# Reading mutations in a minibinder against an amidase

The target is an amidase from Actinomycetes, possibly a single domain of the protein.

Target sequence: MTELFCNGGAMRGGSLHHNVSAHPFVGTVRTTPSYRFFSVRDEFPALVLDHKAGAAIEGELYDIPLDDIRTAFLPDEPPELELTVVALDDGRSVLGVGLRPGVLEAQPEELIDITYTGSWRRYRGLPTP

The site includes a strand running from Leu81 to Ala87, neighbouring Leu95, and helical residues such as Leu66, Arg70 and Leu74. Loops contribute Pro79, Glu80 and Arg100. The binder has 63 residues and three helices.

Starting binder: DELERAYRRLNPEDDEEVLRRFARLYRNLGEEEKDEFIELMEDAAEWQRRKRREQEARRRRRR

The two are predicted to dock like this:
Amino acid sequence: MTELFCNGGAMRGGSLHHNVSAHPFVGTVRTTPSYRFFSVRDEFPALVLDHKAGAAIEGELYDIPLDDIRTAFLPDEPPELELTVVALDDGRSVLGVGLRPGVLEAQPEELIDITYTGSWRRYRGLPTP
Amino acid sequence: DELERAYRRLNPEDDEEVLRRFARLYRNLGEEEKDEFIELMEDAAEWQRRKRREQEARRRRRR
């Protein structure tokens, strides 16, 4: 079991929530104020670590087996994202996904900076659970 | 070491801060979970490479 930070479609109300819904919901959490946040084609969000231009980004934390991350969660993640470790504003470091290095430079027309929203739920209008 | 090699496969463009965060998580795991963590990182790297190749192939195809 480990903690997984979900900031996009796997959150409650999102189209990928079924990948985590069988596991304990720990809570709504926020990252340190060190993350830029992007919409990729308005299909999914992406975190980018940036200590100067970042903000705190809202997400959901799940207590999930490492094997389920490997076999259920990651296979549905898009090629623009990669497994990473996300720092939370309460001092925890947890598994999550972020934008793969080089994507911002290679695909700028597909990305919208949505850091000001601080939340994929707010940006996309996902149902409040 | 094994963790650093797995991380380099996952992120060849290396960010020292992110590597340190992986190391902190790994260090705090029990021995069985450490093996699972490495397996997760290696599978993530392989799936990332596969997904990238598939996306690139789709972009090159003509309609």
């Amino acid at each position: 079991m480990t903690e997984l930070f979900c900031n996009g479609g796997a959150m409650r109300g999102g189209s990928l929530h079924h990948n985590v819904s069988a596991h304990p919901f720990v809570g709504t959490v926020r990252t340190t104020p060190s993350y830029r946040f992007f919409s990729v084609r308005d299909e999914f969000p992406a975190l980018v670590l940036d200590h100067k231009a970042g903000a705190a980004i809202e997400g959901e934390l799940y207590d999930i087996p490492l094997d389920d991350i490997r076999t259920a969660f990651l296979p549905d993640e898009p090629p623009e994202l990669e497994l990473t470790v996300v720092a939370l504003d309460d001092g925890r470091s947890v598994l999550g996904v972020g934008l793969r290095p080089g994507v911002l430079e290679a695909q700028p027309e597909e990305l919208i900076d949505i850091t000001y929203t601080g939340s994929w739920r707010r940006y996309r209008g996902l149902p409040t659970p | 070491d094994e963790l650093e090699r797995a991380y380099r496969r996952l992120n060849p463009e290396d960010d020292e801060e992110v590597l340190r965060r992986f190391a902190r998580l790994y260090r705090n795991l029990g021995e069985e979970e450490k093996d699972e963590f490495i397996e997760l990182m290696e599978d993530a790297a392989e799936w990332q490479r596969r997904k990238r190749r598939e996306q690139e192939a789709r972009r090159r195809r003509r309609r």

All structures and binding effects here are computed rather than measured, so they may be mistaken. Each design mutates the template, meaning the best binder so far, and is compared with it.

## Design 1

What does V18T do in the binder's second helix?

Prediction: Binding is predicted to stay about the same. Val18 only grazes the target's Leu49 and Thr84, and threonine grazes just Thr84. This peripheral position seems to tolerate a polar group of similar size. The template is unchanged.

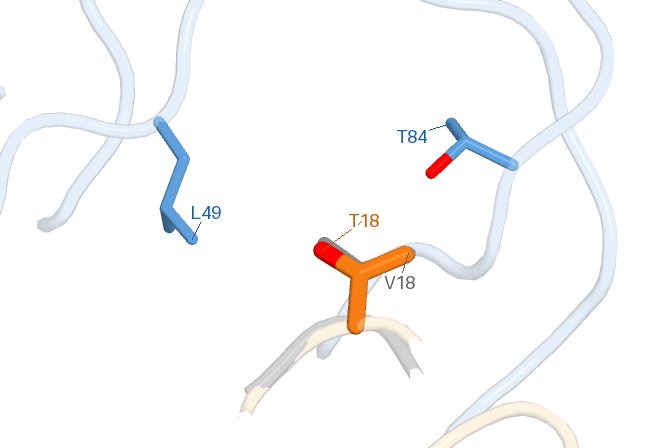
V18T near target Leu49 and Thr84, with the old side chain gray, the new one orange and target residues blue. These views use one predicted model apiece and draw its polar contacts as dashes; only those that persist from model to model count as bonds in the text.

## Design 2

How does the binder respond to F37D in its third helix?

Prediction: It is predicted to bind far worse. Phe37 rests against the target's Leu66 and Leu95, whereas the aspartate variant has no reliable pose. Placing a charge against these leucines is probably costly. The mutation is dropped.

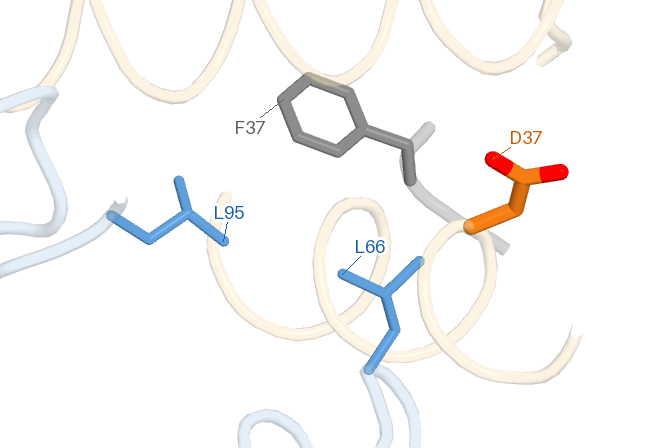
F37D overlaid on the template's pose, with target Leu66 and Leu95.

## Design 3

What follows from F22H in the second helix?

Prediction: The mutation is predicted to impair binding. Phe22 covers the target's Leu83, Thr84 and Val85, but histidine loses Leu83. A smaller, more polar ring seems a poorer cover for this strand, and Phe22 stays.

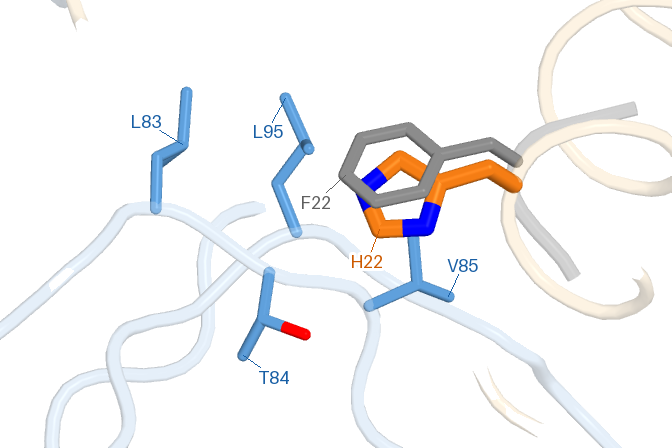
F22H with target Leu83, Thr84, Val85 and Leu95.

## Design 4

What happens with F37H in the third helix?

Prediction: This design is predicted to bind worse. Histidine keeps phenylalanine's contact with target Leu66 but loses Leu95, and the binder's Phe22 slips off target Leu83. A ring alone is apparently not enough here, so the template keeps Phe37.

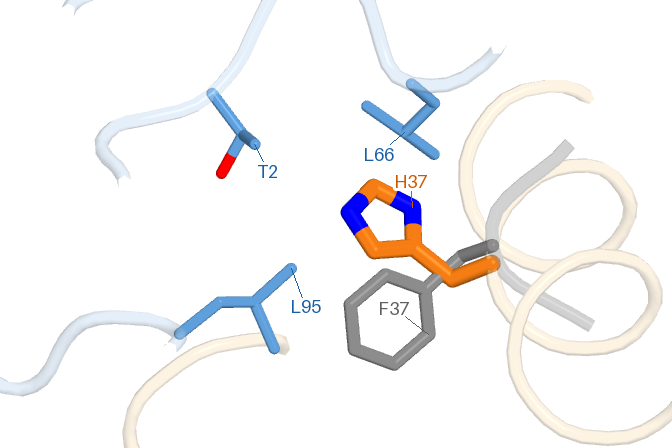
F37H with target Thr2, Leu66 and Leu95.

## Design 5

How does the binder fare with D15S in a loop and L40F in the third helix?

Prediction: The pair is predicted to improve binding. Leu40 touches the target's Ile69, Arg70 and Leu83, and phenylalanine extends that reach to Leu66, Leu74 and Leu95. Asp15 only brushes target Leu49, while serine has no lasting contact. The binder's Arg21 and Gln48 also gain hydrogen bonds to the backbone of target Val85 and Leu83, respectively.

Fuller packing of the hydrophobic patch is a plausible cause, though neither mutation is tested alone. Both enter the template.

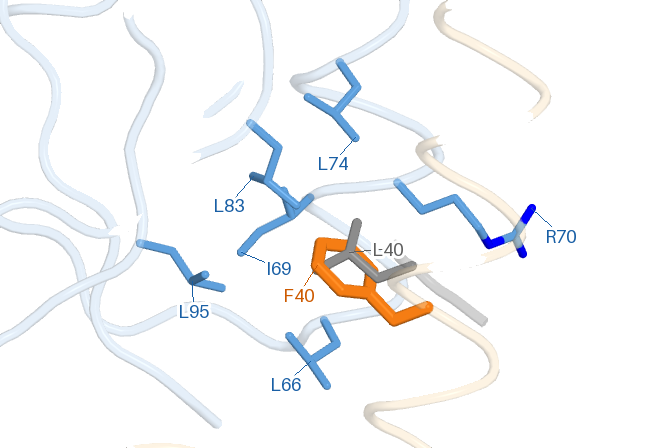
L40F among target Leu66, Ile69, Arg70, Leu74, Leu83 and Leu95.

## Design 6

What is the effect of F22M in the second helix?

Prediction: Methionine is predicted to impair binding. It retains target Val85 but gives up Leu83 and Thr84, and the binder's Arg21 loses its hydrogen bonds to target Tyr35 and Val85. A flexible chain probably cannot replace the broad face of phenylalanine. The template stands.

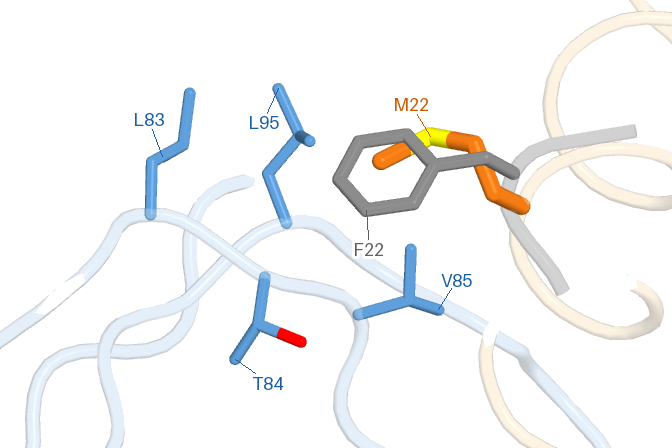
F22M beside target Leu83, Thr84, Val85 and Leu95.

## Design 7

What does L10V do in the first helix?

Prediction: The variant is predicted to bind far worse. Leu10 sits against target Leu83, which the shorter valine hardly reaches, and the binder's Gln48 loses its hydrogen bond to that residue's backbone. Reach may matter here, although valine is also less suited to a helix. Leu10 is retained.

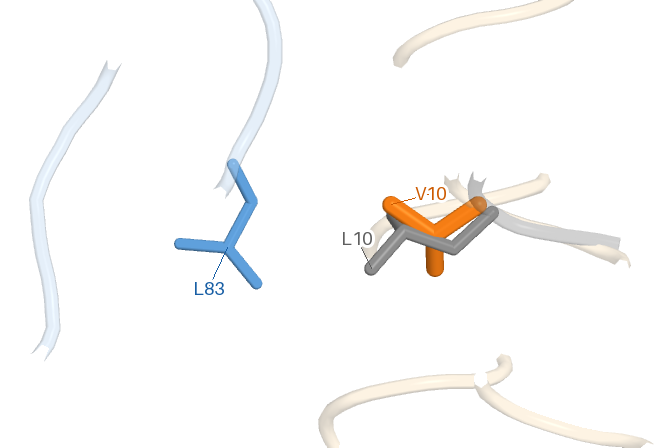
L10V next to target Leu83.

## Design 8

How does R52D in the third helix affect binding?

Prediction: It is predicted to impair binding. Arg52 lies against the target's Arg100 despite their like charges, and aspartate replaces that packing with a salt bridge. Meanwhile the binder's Gln55 loses its hydrogen bond to target Glu80. These losses may outweigh the new charge pair. Arg52 stays.

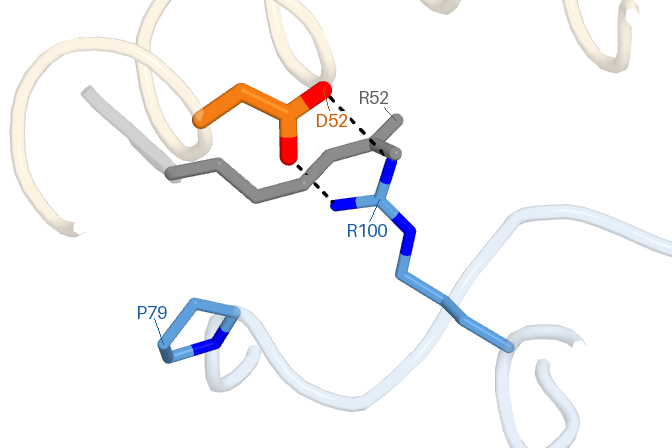
R52D with target Pro79 and Arg100.

## Design 9

What comes of W47R in the third helix?

Prediction: This design is predicted to bind better. Like tryptophan, arginine leans on the target's Leu74 and Pro75, and it adds a hydrogen bond to the backbone of target Arg70. The binder's Lys51 gains one to the backbone of target Leu74.

The improvement comes despite like charges near Arg70 and the loss of its salt bridge with binder Asp43. A flexible polar side chain may suit this spot better than a bulky ring. W47R joins the template.

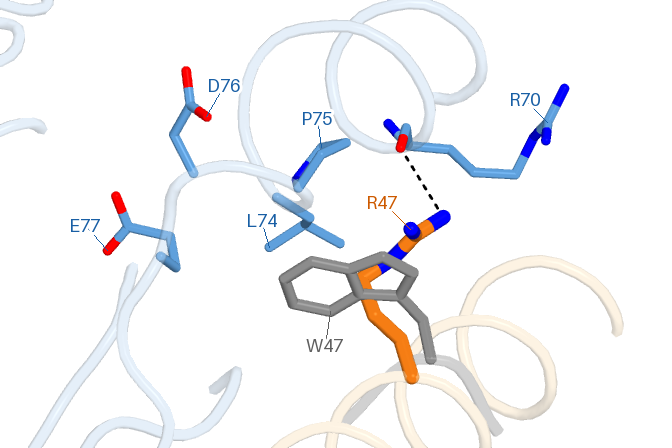
W47R with target Arg70, Leu74, Pro75, Asp76 and Glu77.

## Design 10

How does the binder fare with F37L in the third helix?

Prediction: Leucine is predicted to impair binding severely. It keeps target Leu66 but loses the contact Phe37 makes with Leu95 in this template. The binder's Phe40 also leaves target Leu95, and its Leu25 leaves target Val85. Together with the aspartate and histidine results, this suggests a need for both size and hydrophobicity. Phe37 remains.

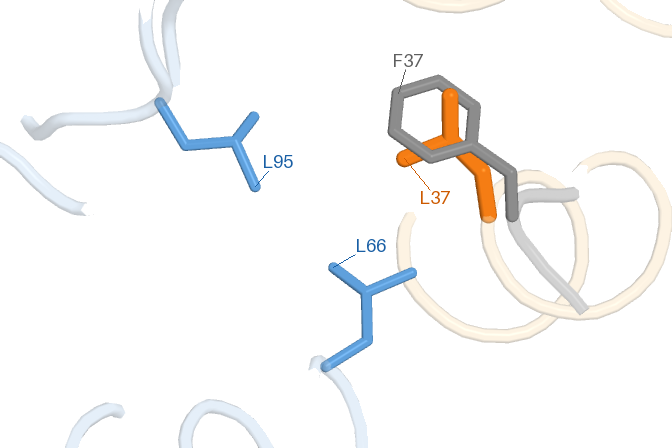
F37L with target Leu66 and Leu95.

## Design 11

What does F22M do now that the template carries Arg47?

Prediction: The design is predicted to bind far worse. Methionine again holds only target Val85, and the binder's Arg21 again loses its hydrogen bonds. New bonds from binder Tyr7 and Asp14 to target Thr84 apparently do not make up for the ring. The mutation is discarded.

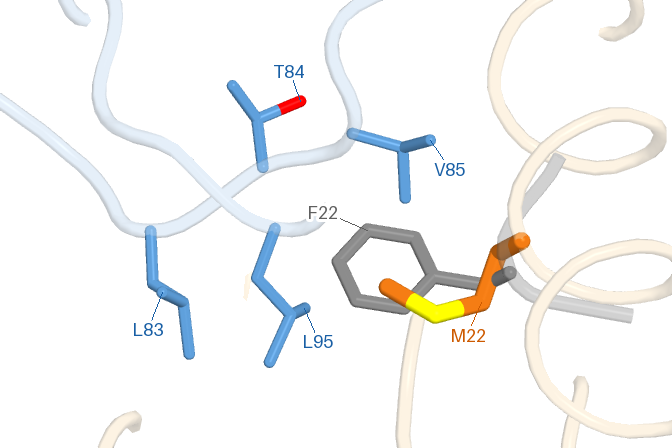
F22M against target Leu83, Thr84, Val85 and Leu95.

## Design 12

What happens with D14G, in the loop after the first helix?

Prediction: Glycine is predicted to improve binding. Asp14 touches target Pro101 but also sits near the negatively charged Glu82. Glycine makes no persistent contact, so the gain may come from relieving repulsion or letting the loop turn more easily. D14G is carried forward.

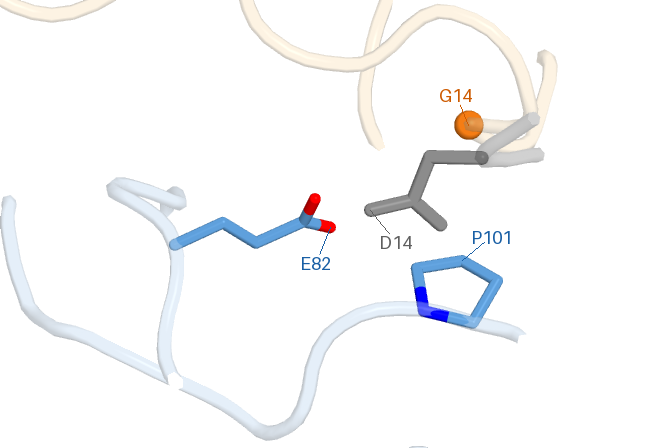
D14G near target Glu82 and Pro101.

## Design 13

What is the combined effect of L10V in the first helix and R24S in the second?

Prediction: Together they are predicted to impair binding. Serine loses Arg24's hydrogen bond to target Ser93. Valine does reach target Leu83 this time, but the binder's Asn11 and Arg21 lose their bonds to the strand's backbone. Design 7 makes valine a suspect, though serine may contribute. Neither is kept.

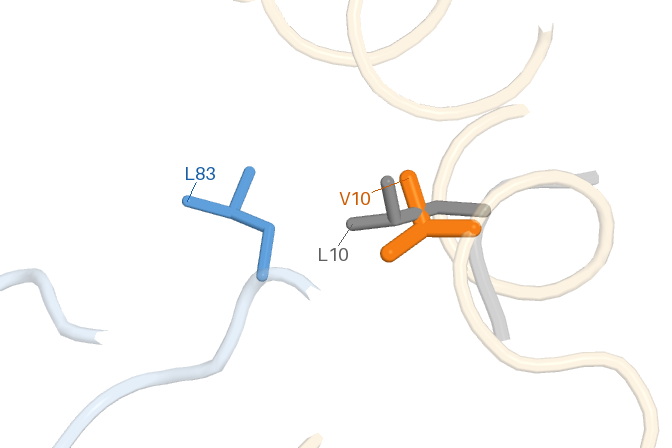
L10V beside target Leu83.

## Design 14

How do A44G and R47K act together in the third helix?

Prediction: This variant is predicted to bind much worse. Lysine keeps a positive charge near target Arg70 while losing arginine's backbone hydrogen bond and its packing on Leu74 and Pro75. Glycine removes Ala44's light touch on target Leu74 and Leu83, and may loosen the helix. Their effects cannot be separated, and the template stands.

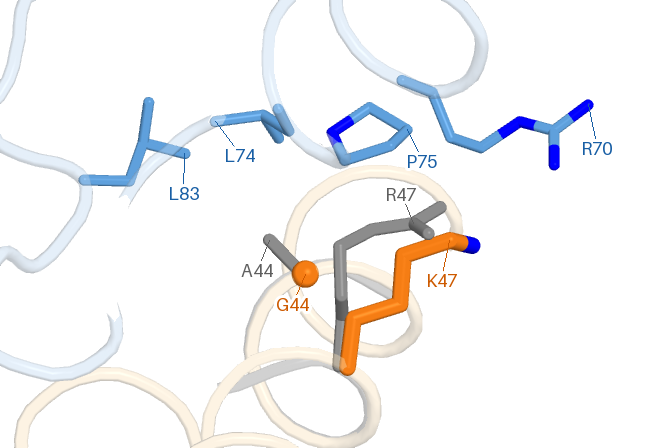
R47K and A44G with target Arg70, Leu74, Pro75 and Leu83.

## Design 15

What does R47E do in the third helix?

Prediction: The reversal is predicted to leave binding essentially unchanged. Glutamate only skims the target's Arg70, Leu74 and Pro75, but the binder's Asp43 regains its salt bridge with Arg70. Better charge matching may offset the lost contacts, so arginine's hydrogen bond appears dispensable. The template keeps Arg47.

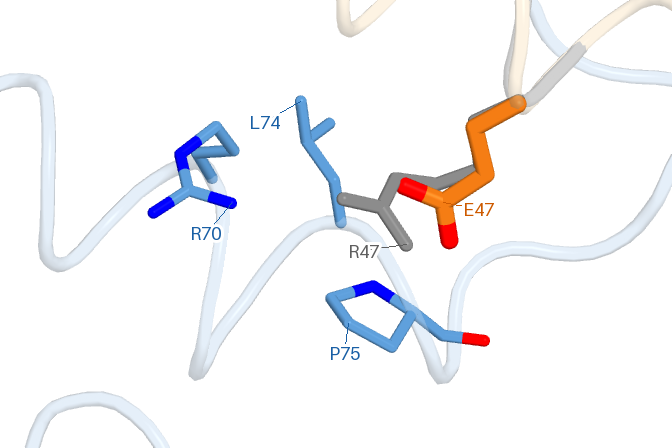
R47E with target Arg70, Leu74 and Pro75.

## Design 16

What follows from F40Y and R52E, both in the third helix?

Prediction: The pair is predicted to impair binding greatly. Tyrosine keeps most of Phe40's contacts but loses target Leu95, and its hydroxyl may fit poorly among hydrophobic residues. Glutamate gives up Arg52's packing and scarcely meets target Arg100. Either could be responsible, and both are dropped.

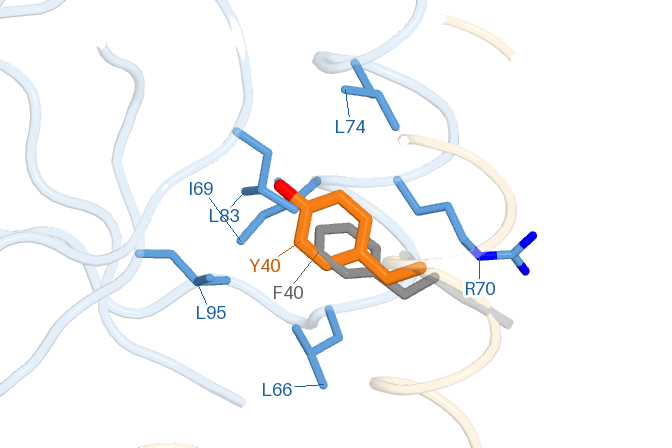
F40Y among target Leu66, Ile69, Arg70, Leu74, Leu83 and Leu95.

## Design 17

How does the binder respond to R59I, near the end of the third helix?

Prediction: It is predicted to bind about as well as before. Arg59 forms a salt bridge with target Glu110 but also lies near target Arg41, while isoleucine has no stable contact. The lost attraction and repulsion may roughly cancel. The template is unchanged.

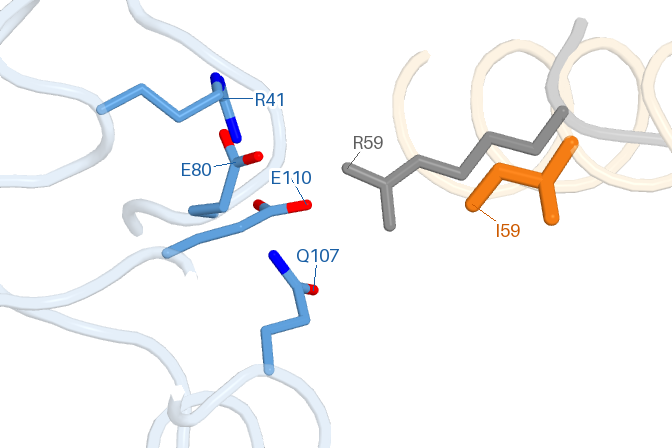
R59I with target Arg41, Glu80, Gln107 and Glu110.

## Design 18

What do E36W and Q55Y do in the third helix?

Prediction: The design is predicted to bind worse. Tryptophan keeps Glu36's contact with target Leu66 and adds Asp67. Tyrosine preserves Gln55's contacts with target Pro79 and Glu80 and adds a hydrogen bond to Gln107. These contacts do not explain the decline, and neither mutation is adopted.

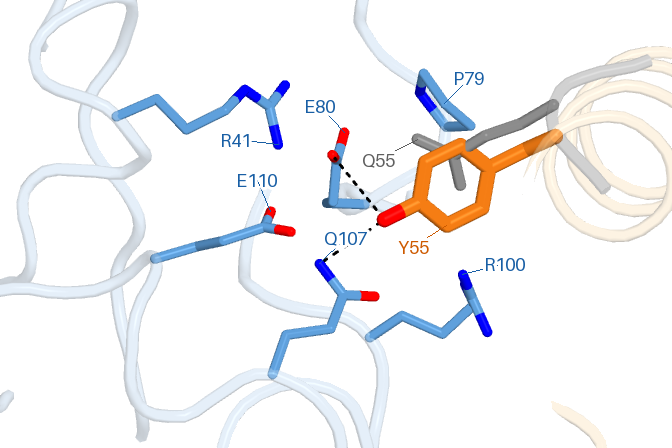
Q55Y with target Pro79, Glu80, Arg100 and Gln107.

## The resulting binder

Design 12 is the best overall, carrying D14G, D15S, L40F and W47R. It is predicted to bind far better than the starting binder, with a confidently modelled interface.

Final binder: DELERAYRRLNPEGSEEVLRRFARLYRNLGEEEKDEFIEFMEDAAERQRRKRREQEARRRRRR

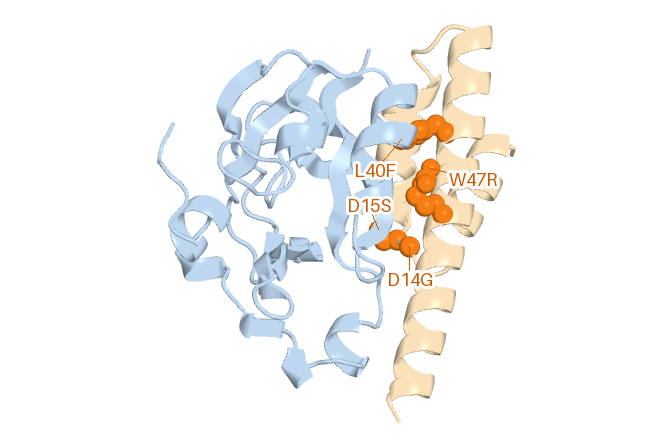
The final complex, with the target pale blue, the binder pale orange and side chains that differ from the start shown as orange spheres.

## What this target wants

The predictions favor large hydrophobic side chains over the target's Leu66, Leu83, Val85 and Leu95. On the binder, that means phenylalanine at 22 and 37, leucine at 10, and probably phenylalanine at 40, although it arrives together with Ser15. Around this core, the binder's Asn11, Arg21 and Gln48 hydrogen-bond to the target strand's backbone.

At the edges, the predictions favor glycine over aspartate at binder position 14, near target Glu82, and arginine over aspartate at 52. Position 47 does better with arginine than tryptophan, and glutamate serves about equally. Positions 18 and 59 tolerate the substitutions tried.

The changes to avoid, on these predictions, are smaller or more polar side chains at 10, 22 and 37. An added salt bridge or extra bulk at the rim does not by itself mean better predicted binding.